How does a small protein grip a surface where greasy side chains lie among acidic ones? It has to cover the nonpolar patches while leaving the charges with partners or with water. The target posing this problem is a plasmid stabilization protein from unclassified Bacteroidota.

Target sequence: MAKQLTVRWTEQALDSFEDMALQLIENWNYKIAQDFDNDVQELIERLENNAKLCPPSKVKKLRKCVFHKNASLIYRVKSSTIELITFIDNRSNHHF

Starting minibinder, 64 residues: SEEIIRALERRKGKMMATFEKVAQRKKRQNGGDYLTDDQKEELAKAAELFATRLKRAIEVELAQ

Co-folded model of the target and the binder:
Amino acid sequence: MAKQLTVRWTEQALDSFEDMALQLIENWNYKIAQDFDNDVQELIERLENNAKLCPPSKVKKLRKCVFHKNASLIYRVKSSTIELITFIDNRSNHHF
Amino acid sequence: SEEIIRALERRKGKMMATFEKVAQRKKRQNGGDYLTDDQKEELAKAAELFATRLKRAIEVELAQ
């Protein structure tokens, strides 16, 4: 029996998504931002069906999905939910 | 979860302010107080995209 987990957006995940999408709109155009959003939506759907899709990050209990040329998602698996923690720029100095 | 829902709704206001800043930047790039039809459409689509994400986040919290 397959079991889907509920995905929850933290405030930081919404913040970072908005920042990245707005940067794409400003520097390029909406089509590029829409493609980014589509990639995020596809990733979320895959995570709902396989919470351990992406490998663990350097930070304990967090997982890192490199899903876009310039972006990764940091998420956490809880008992009944997948918690989206933040999107990060792959070129930034981060500890994940 | 009431704290989480309030935080998400507060972000709606912050998101609107951010779109105003983007619009003003585009007007400066155009050299005048106007947006092209394409720029207006792009900003409207972007606003709908962000609103959809915020709405879904709130709906998940309400379903708990």
């Amino acid at each position: 029996m397959a079991k889907q987990l509920t995905v929850r957006w933290t405030e930081q995940a919404l913040d970072s998504f908005e920042d990245m999408a707005l940067q794409l709109i400003e520097n390029w155009n909406y089509k590029i931002a829409q493609d980014f959003d589509n990639d995020v939506q596809e990733l979320i759907e895959r995570l709902e069906n396989n919470a351990k899709l992406c490998p663990p990050s350097k930070v304990k209990k967090l997982r890192k999905c490199v899903f876009h040329k310039n972006a990764s998602l940091i998420y956490r698996v809880k008992s009944s939910t997948i918690e989206l923690i933040t999107f990060i720029d792959n070129r930034s100095n981060h500890h994940f | 979860s009431e704290e989480i829902i309030r935080a998400l709704e507060r972000r709606k206001g912050k998101m609107m302010a951010t779109f105003e800043k983007v619009a003003q930047r585009k007007k400066r790039q155009n050299g005048g107080d106007y947006l092209t039809d394409d720029q207006k459409e792009e900003l409207a689509k972007a606003a709908e995209l962000f609103a959809t994400r915020l709405k879904r986040a709130i709906e998940v919290e309400l379903a708990q």

The binder's first helix offers basic side chains to target E11, D15, E18 and E26. Its second helix lies against the target's aromatic W9, F17 and Y30. Every structure and every effect on binding described here comes from computation, with nothing measured at the bench. Each round makes one or more replacements in the incumbent, the best design so far.

Q: Binder F50, in the second helix, rests against target F17, E18, A21 and L22. What does F50L do?

A: The variant is expected to be a stronger binder and becomes the incumbent. L50 touches target L22 and I25, while binder F19 gains contact with I25 and binder R11 packs against target E18. Some packing on target W9 and R8 is lost. The smaller side chain may let the helices settle differently.

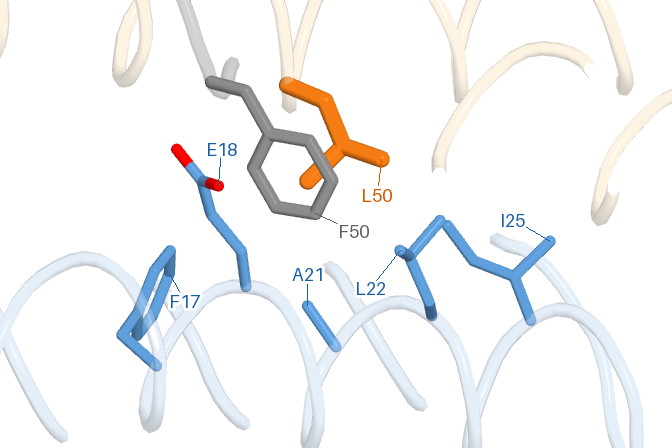
F50L, with the old side chain in gray, the new one in orange, and target F17, E18, A21, L22 and I25 in blue. Throughout, dashed lines are the polar contacts of just the one model drawn; the description keeps to bonds found in a majority of the models.

Q: Binder F19 in the first helix touches target I25, and A57 in the second grazes target L14. How do F19W and A57L fare together?

A: A far weaker binder is expected, and the model finds no reliable placement for it. Both side chains grow, so crowding is plausible, though neither can be singled out.

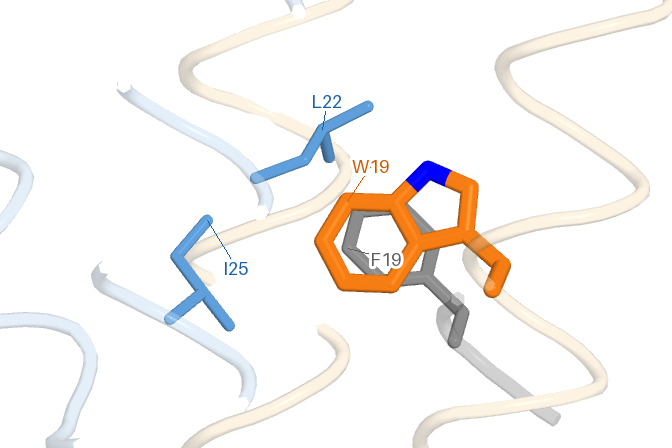
F19W beside target L22 and I25.

Q: Binder K14 in the first helix forms a salt bridge with target D19. E42 in the second leans on target Y30 and hydrogen-bonds to its backbone. What follows from K14A with E42Q?

A: This design is expected to be a weaker binder, with an uncertain position on the target. Each replacement removes a charge, and either loss could matter.

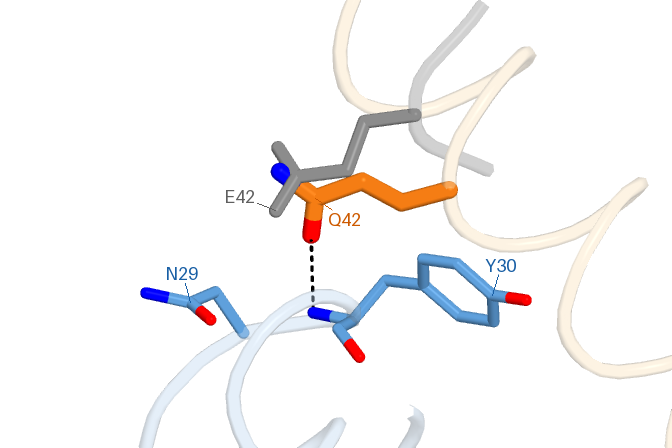
E42Q near target N29 and Y30.

Q: In the first helix, binder R10 pairs with target E11 and D15, while V22 touches target I25 and E26. What about R10H plus V22Y?

A: The expectation is a weaker binder. No dependable arrangement emerges. Histidine is mostly neutral and may forfeit the salt bridges, or tyrosine may be too large for valine's place.

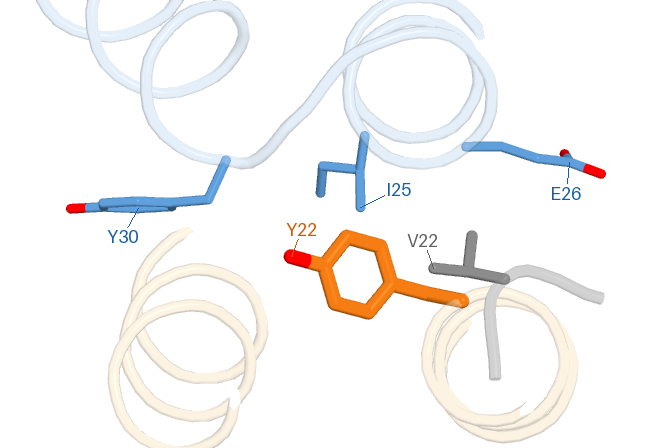
V22Y with target I25, E26 and Y30.

Q: Binder K21, also in the first helix, makes a salt bridge to target E26. How does K21L compare?

A: It is expected to make a weaker binder. L21 finds no lasting contact, which suggests that lysine's charge and reach are what make this position useful.

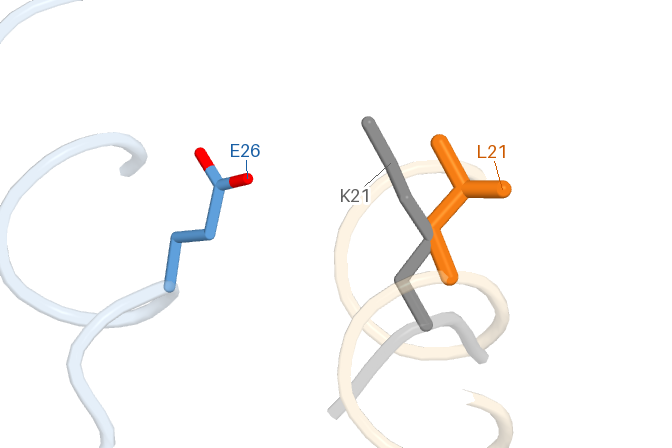
K21L and target E26.

Q: What if binder K14, the partner of target D19, is changed alone, as K14L?

A: A weaker binder is predicted. L14 has no stable partner, and contacts shift away from target I25 toward F17 and E18. Losing the positive charge is the likely cost, which would also fit the round containing K14A.

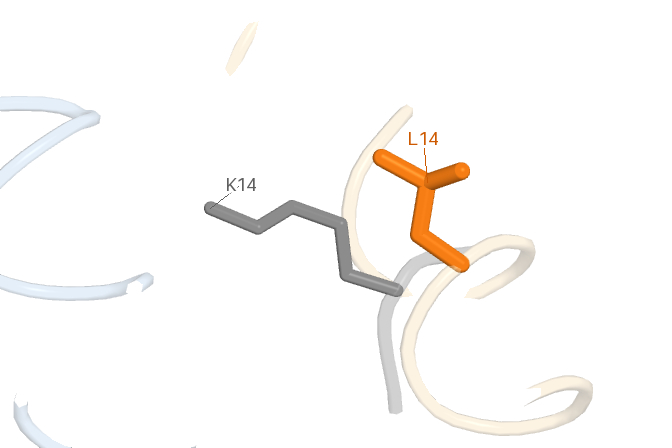
K14L, with the old binder laid onto the new pose and no target residue near enough to draw.

Q: Binder E42 meets target Y30 through packing and a backbone hydrogen bond. What is the effect of E42I?

A: The result is expected to be a weaker binder, and its docking is uncertain. Isoleucine could lie against a ring, but its side chain cannot hydrogen-bond, which may explain the loss.

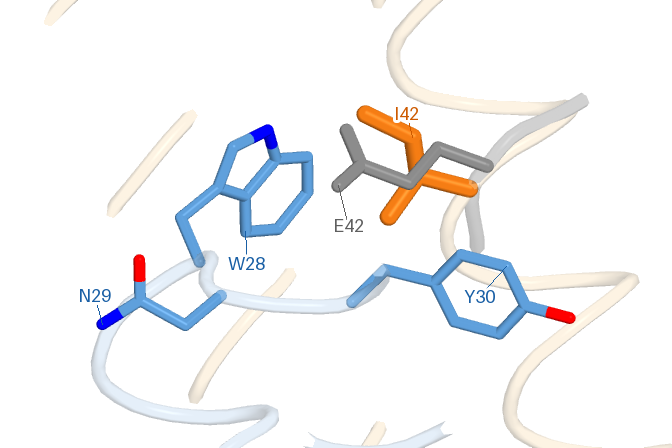
E42I near target W28, N29 and Y30.

Q: And E42W, which puts an aromatic ring at that same binder position beside target Y30?

A: This too is expected to be a weaker binder. With no trustworthy pose, the reason is a guess, but extra nonpolar surface seems a poor substitute for glutamate's carboxylate.

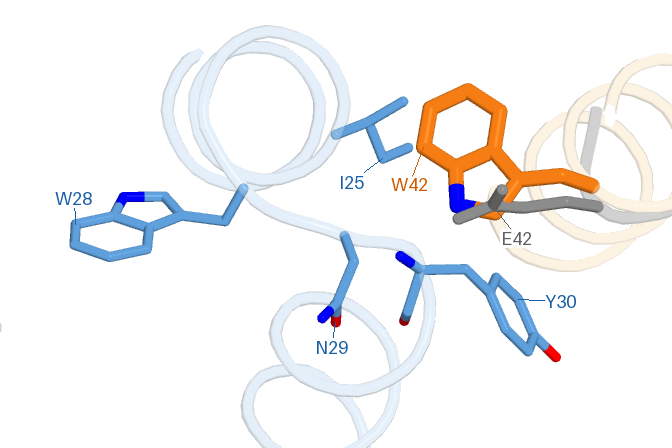
E42W with target I25, W28, N29 and Y30.

Q: Binder R25, in the first helix, hydrogen-bonds to the backbone of target E26. Where does R25F lead?

A: It leads to what is expected to be a much weaker binder, one the model cannot place with assurance. Phenylalanine lacks both the hydrogen-bond donors and the positive charge that probably suit this spot.

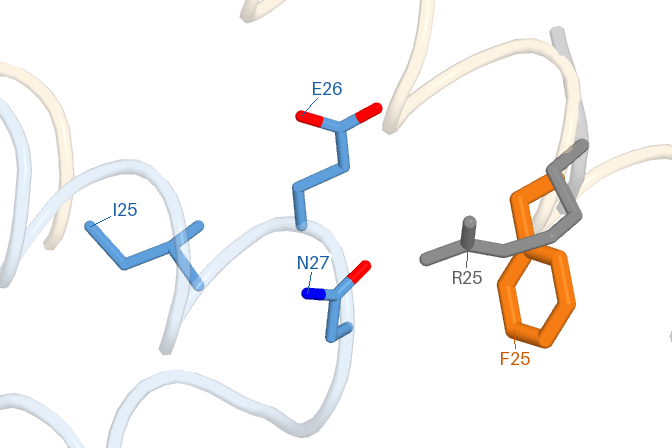
R25F laid onto the earlier design's pose, beside target I25, E26 and N27.

Q: In the second helix, binder K45 lies against target Y30, and L50 against target L22 and I25. What happens with K45G and L50N?

A: The pair is expected to give a far weaker binder, with no clear bound arrangement. Glycine removes a side chain and tends to loosen helices, while asparagine brings a polar group to a greasy patch. Either could be responsible.

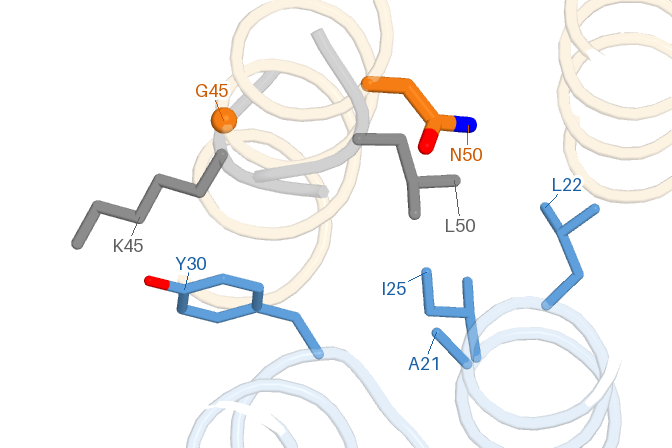
L50N and K45G laid onto the earlier design's pose, with target A21, L22, I25 and Y30.

Q: Binder E42 still contacts target Y30, and L50 target L22 and I25. How does E42H with L50Y turn out?

A: A weaker binder is expected, and its contacts cannot be read reliably. The loss of glutamate or the return of a large ring at position 50 might account for it.

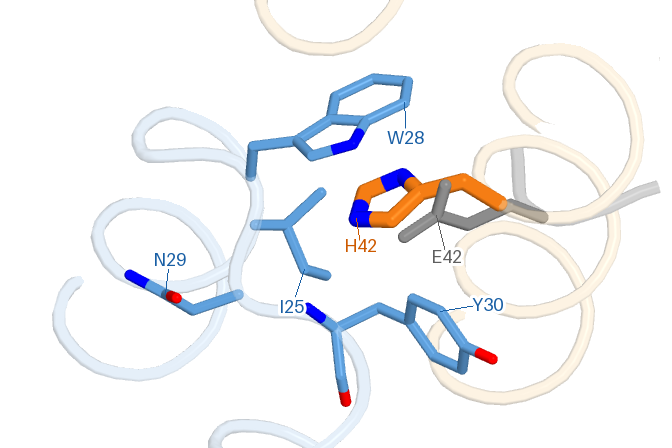
E42H among target I25, W28, N29 and Y30.

Q: Binder V22 sits against target I25 and E26. What comes of V22T, which swaps a methyl group for a hydroxyl?

A: The variant is expected to be a weaker binder and has no well-defined placement. Since the shape hardly changes, polarity next to I25 is the likely problem.

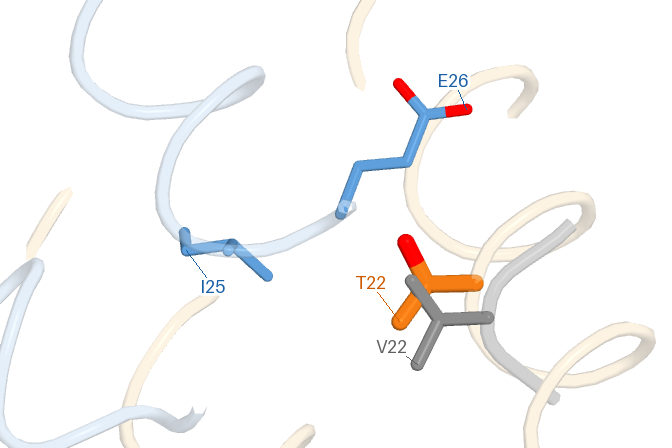
V22T beside target I25 and E26.

Q: Binder I5, early in the first helix, has no consistent contact with the target. Does I5E matter?

A: It is expected to yield a stronger binder, so the incumbent now carries I5E and F50L. E5 makes no steady contact either, so the contacts do not explain the gain. Glutamate may simply suit the start of a helix.

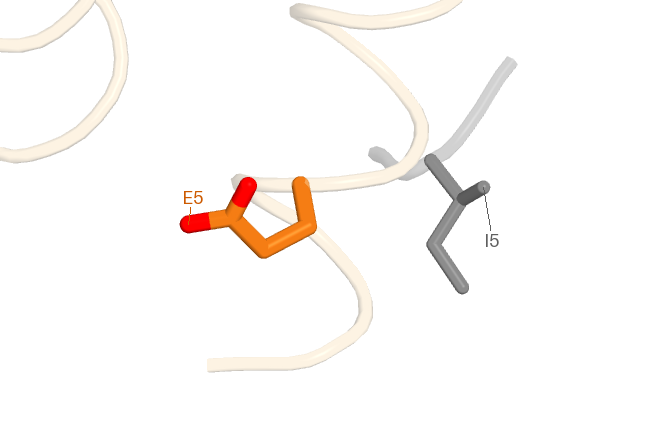
I5E, with the old binder laid onto the new pose and no target residue within drawing distance.

Q: Binder E61, late in the second helix, sits close to the like charge of target E11. What does E61L bring?

A: The prediction is a weaker binder. L61 only brushes target W9 and E11. Any relief from repulsion may be outweighed by leaving a greasy side chain with little to cover it.

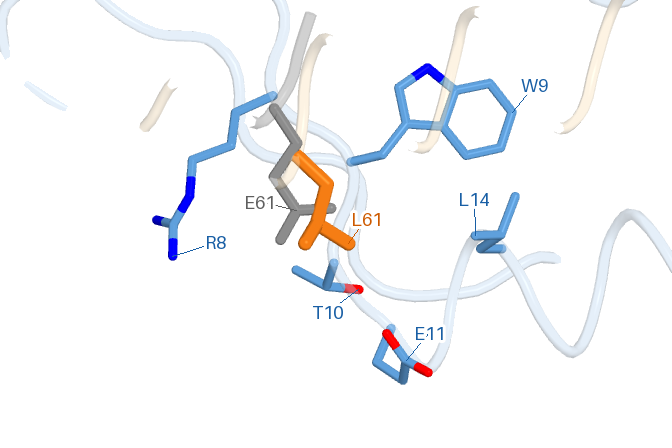
E61L near target R8, W9, T10, E11 and L14.

Q: In the incumbent, binder L50 touches target A21, L22 and I25. How does the isomeric replacement L50I perform?

A: It is expected to be a weaker binder. I50 keeps A21 and I25 but loses L22, although binder R53 and E61 gain contacts with target Q41 and R8, respectively. Branching nearer the backbone apparently fits this patch less well.

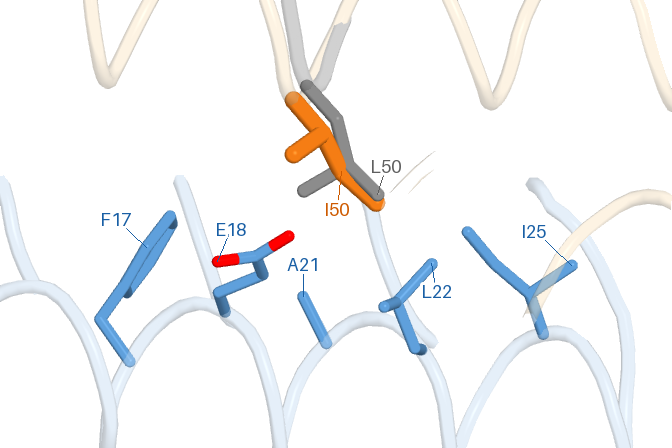
L50I with target F17, E18, A21, L22 and I25.

Q: Binder A57 now rests on target W9. What is the outcome of A57H?

A: A much weaker binder is expected. H57 hydrogen-bonds to W9 and touches target L14 as well, but binder R11 loses its salt bridge to target E11, and binder E42 its packing on target Y30. The larger side chain may push the binder out of position, in keeping with the round containing A57L.

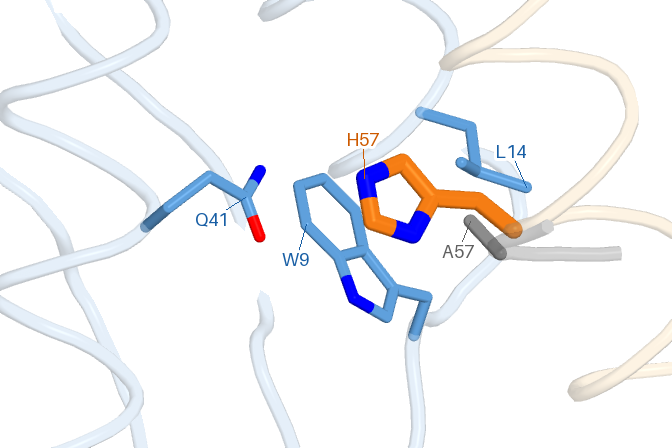
A57H beside target W9, L14 and Q41.

Q: Binder L49, in the second helix, contacts target Y30, A33, Q34 and D37. What does L49P do there?

A: This design is expected to be a far weaker binder, and no convincing complex forms in the model. Proline lacks the backbone hydrogen-bond donor that a helix uses, so it probably distorts this one.

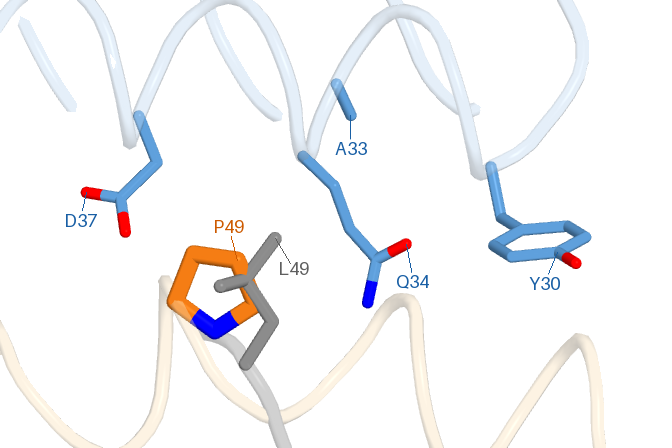
L49P with target Y30, A33, Q34 and D37.

Q: Binder L49 has those same contacts. One turn along, R53 touches target F17, D37 and Q41, forming a salt bridge with D37. How do L49F and R53L fare together?

A: They are expected to make a far stronger binder, which becomes the incumbent. F49 lies against target I25, A33, Q34 and D37, while L53 keeps only F17. In the first helix, binder R10, M15 and T18 gain contacts with target D15, E18 and I25, respectively. Better nonpolar packing may outweigh the lost salt bridge, especially as binder R56 pairs with D37 in this design. Neither replacement is tested alone, so the credit belongs to the pair.

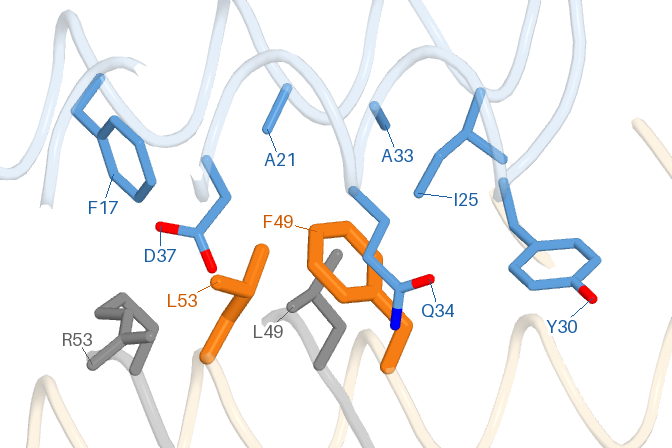
L49F and R53L with target F17, A21, I25, Y30, A33, Q34 and D37.

The best design overall carries I5E, L49F, F50L and R53L, and is expected to be a far stronger binder than the starting design.

Final sequence: SEEIERALERRKGKMMATFEKVAQRKKRQNGGDYLTDDQKEELAKAAEFLATLLKRAIEVELAQ

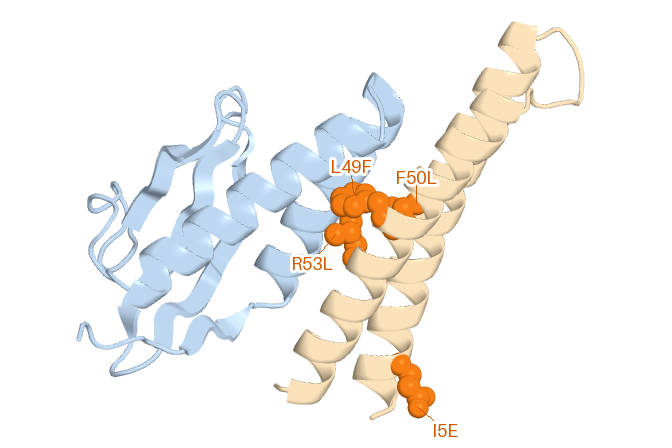
The whole final complex, with the target in pale blue, the binder in pale orange and the side chains that differ from the start as orange spheres.

Against this target, the predictions favor a nonpolar center with charged residues around it. Binder F49, L50 and L53 cover target I25, A33 and F17, helped by a small nonpolar side chain at binder position 22. Shape counts at position 50, where leucine is preferred to both phenylalanine and isoleucine.

Along the binder's first helix, the models favor positive charges: K14 for target D19, K21 for target E26, and R25 for the E26 backbone. Binder R10 and R11 also pair with target acids, though neither is tested alone. In the second helix, glutamate is preferred at position 42, beside target Y30, and position 57 seems best kept small. Glutamate also does better than the nonpolar alternatives tried at binder positions 5 and 61.

The predictions argue against trading these charged residues for greasy ones, putting polar side chains against target I25, adding bulk at binder position 57, or interrupting the second helix with proline.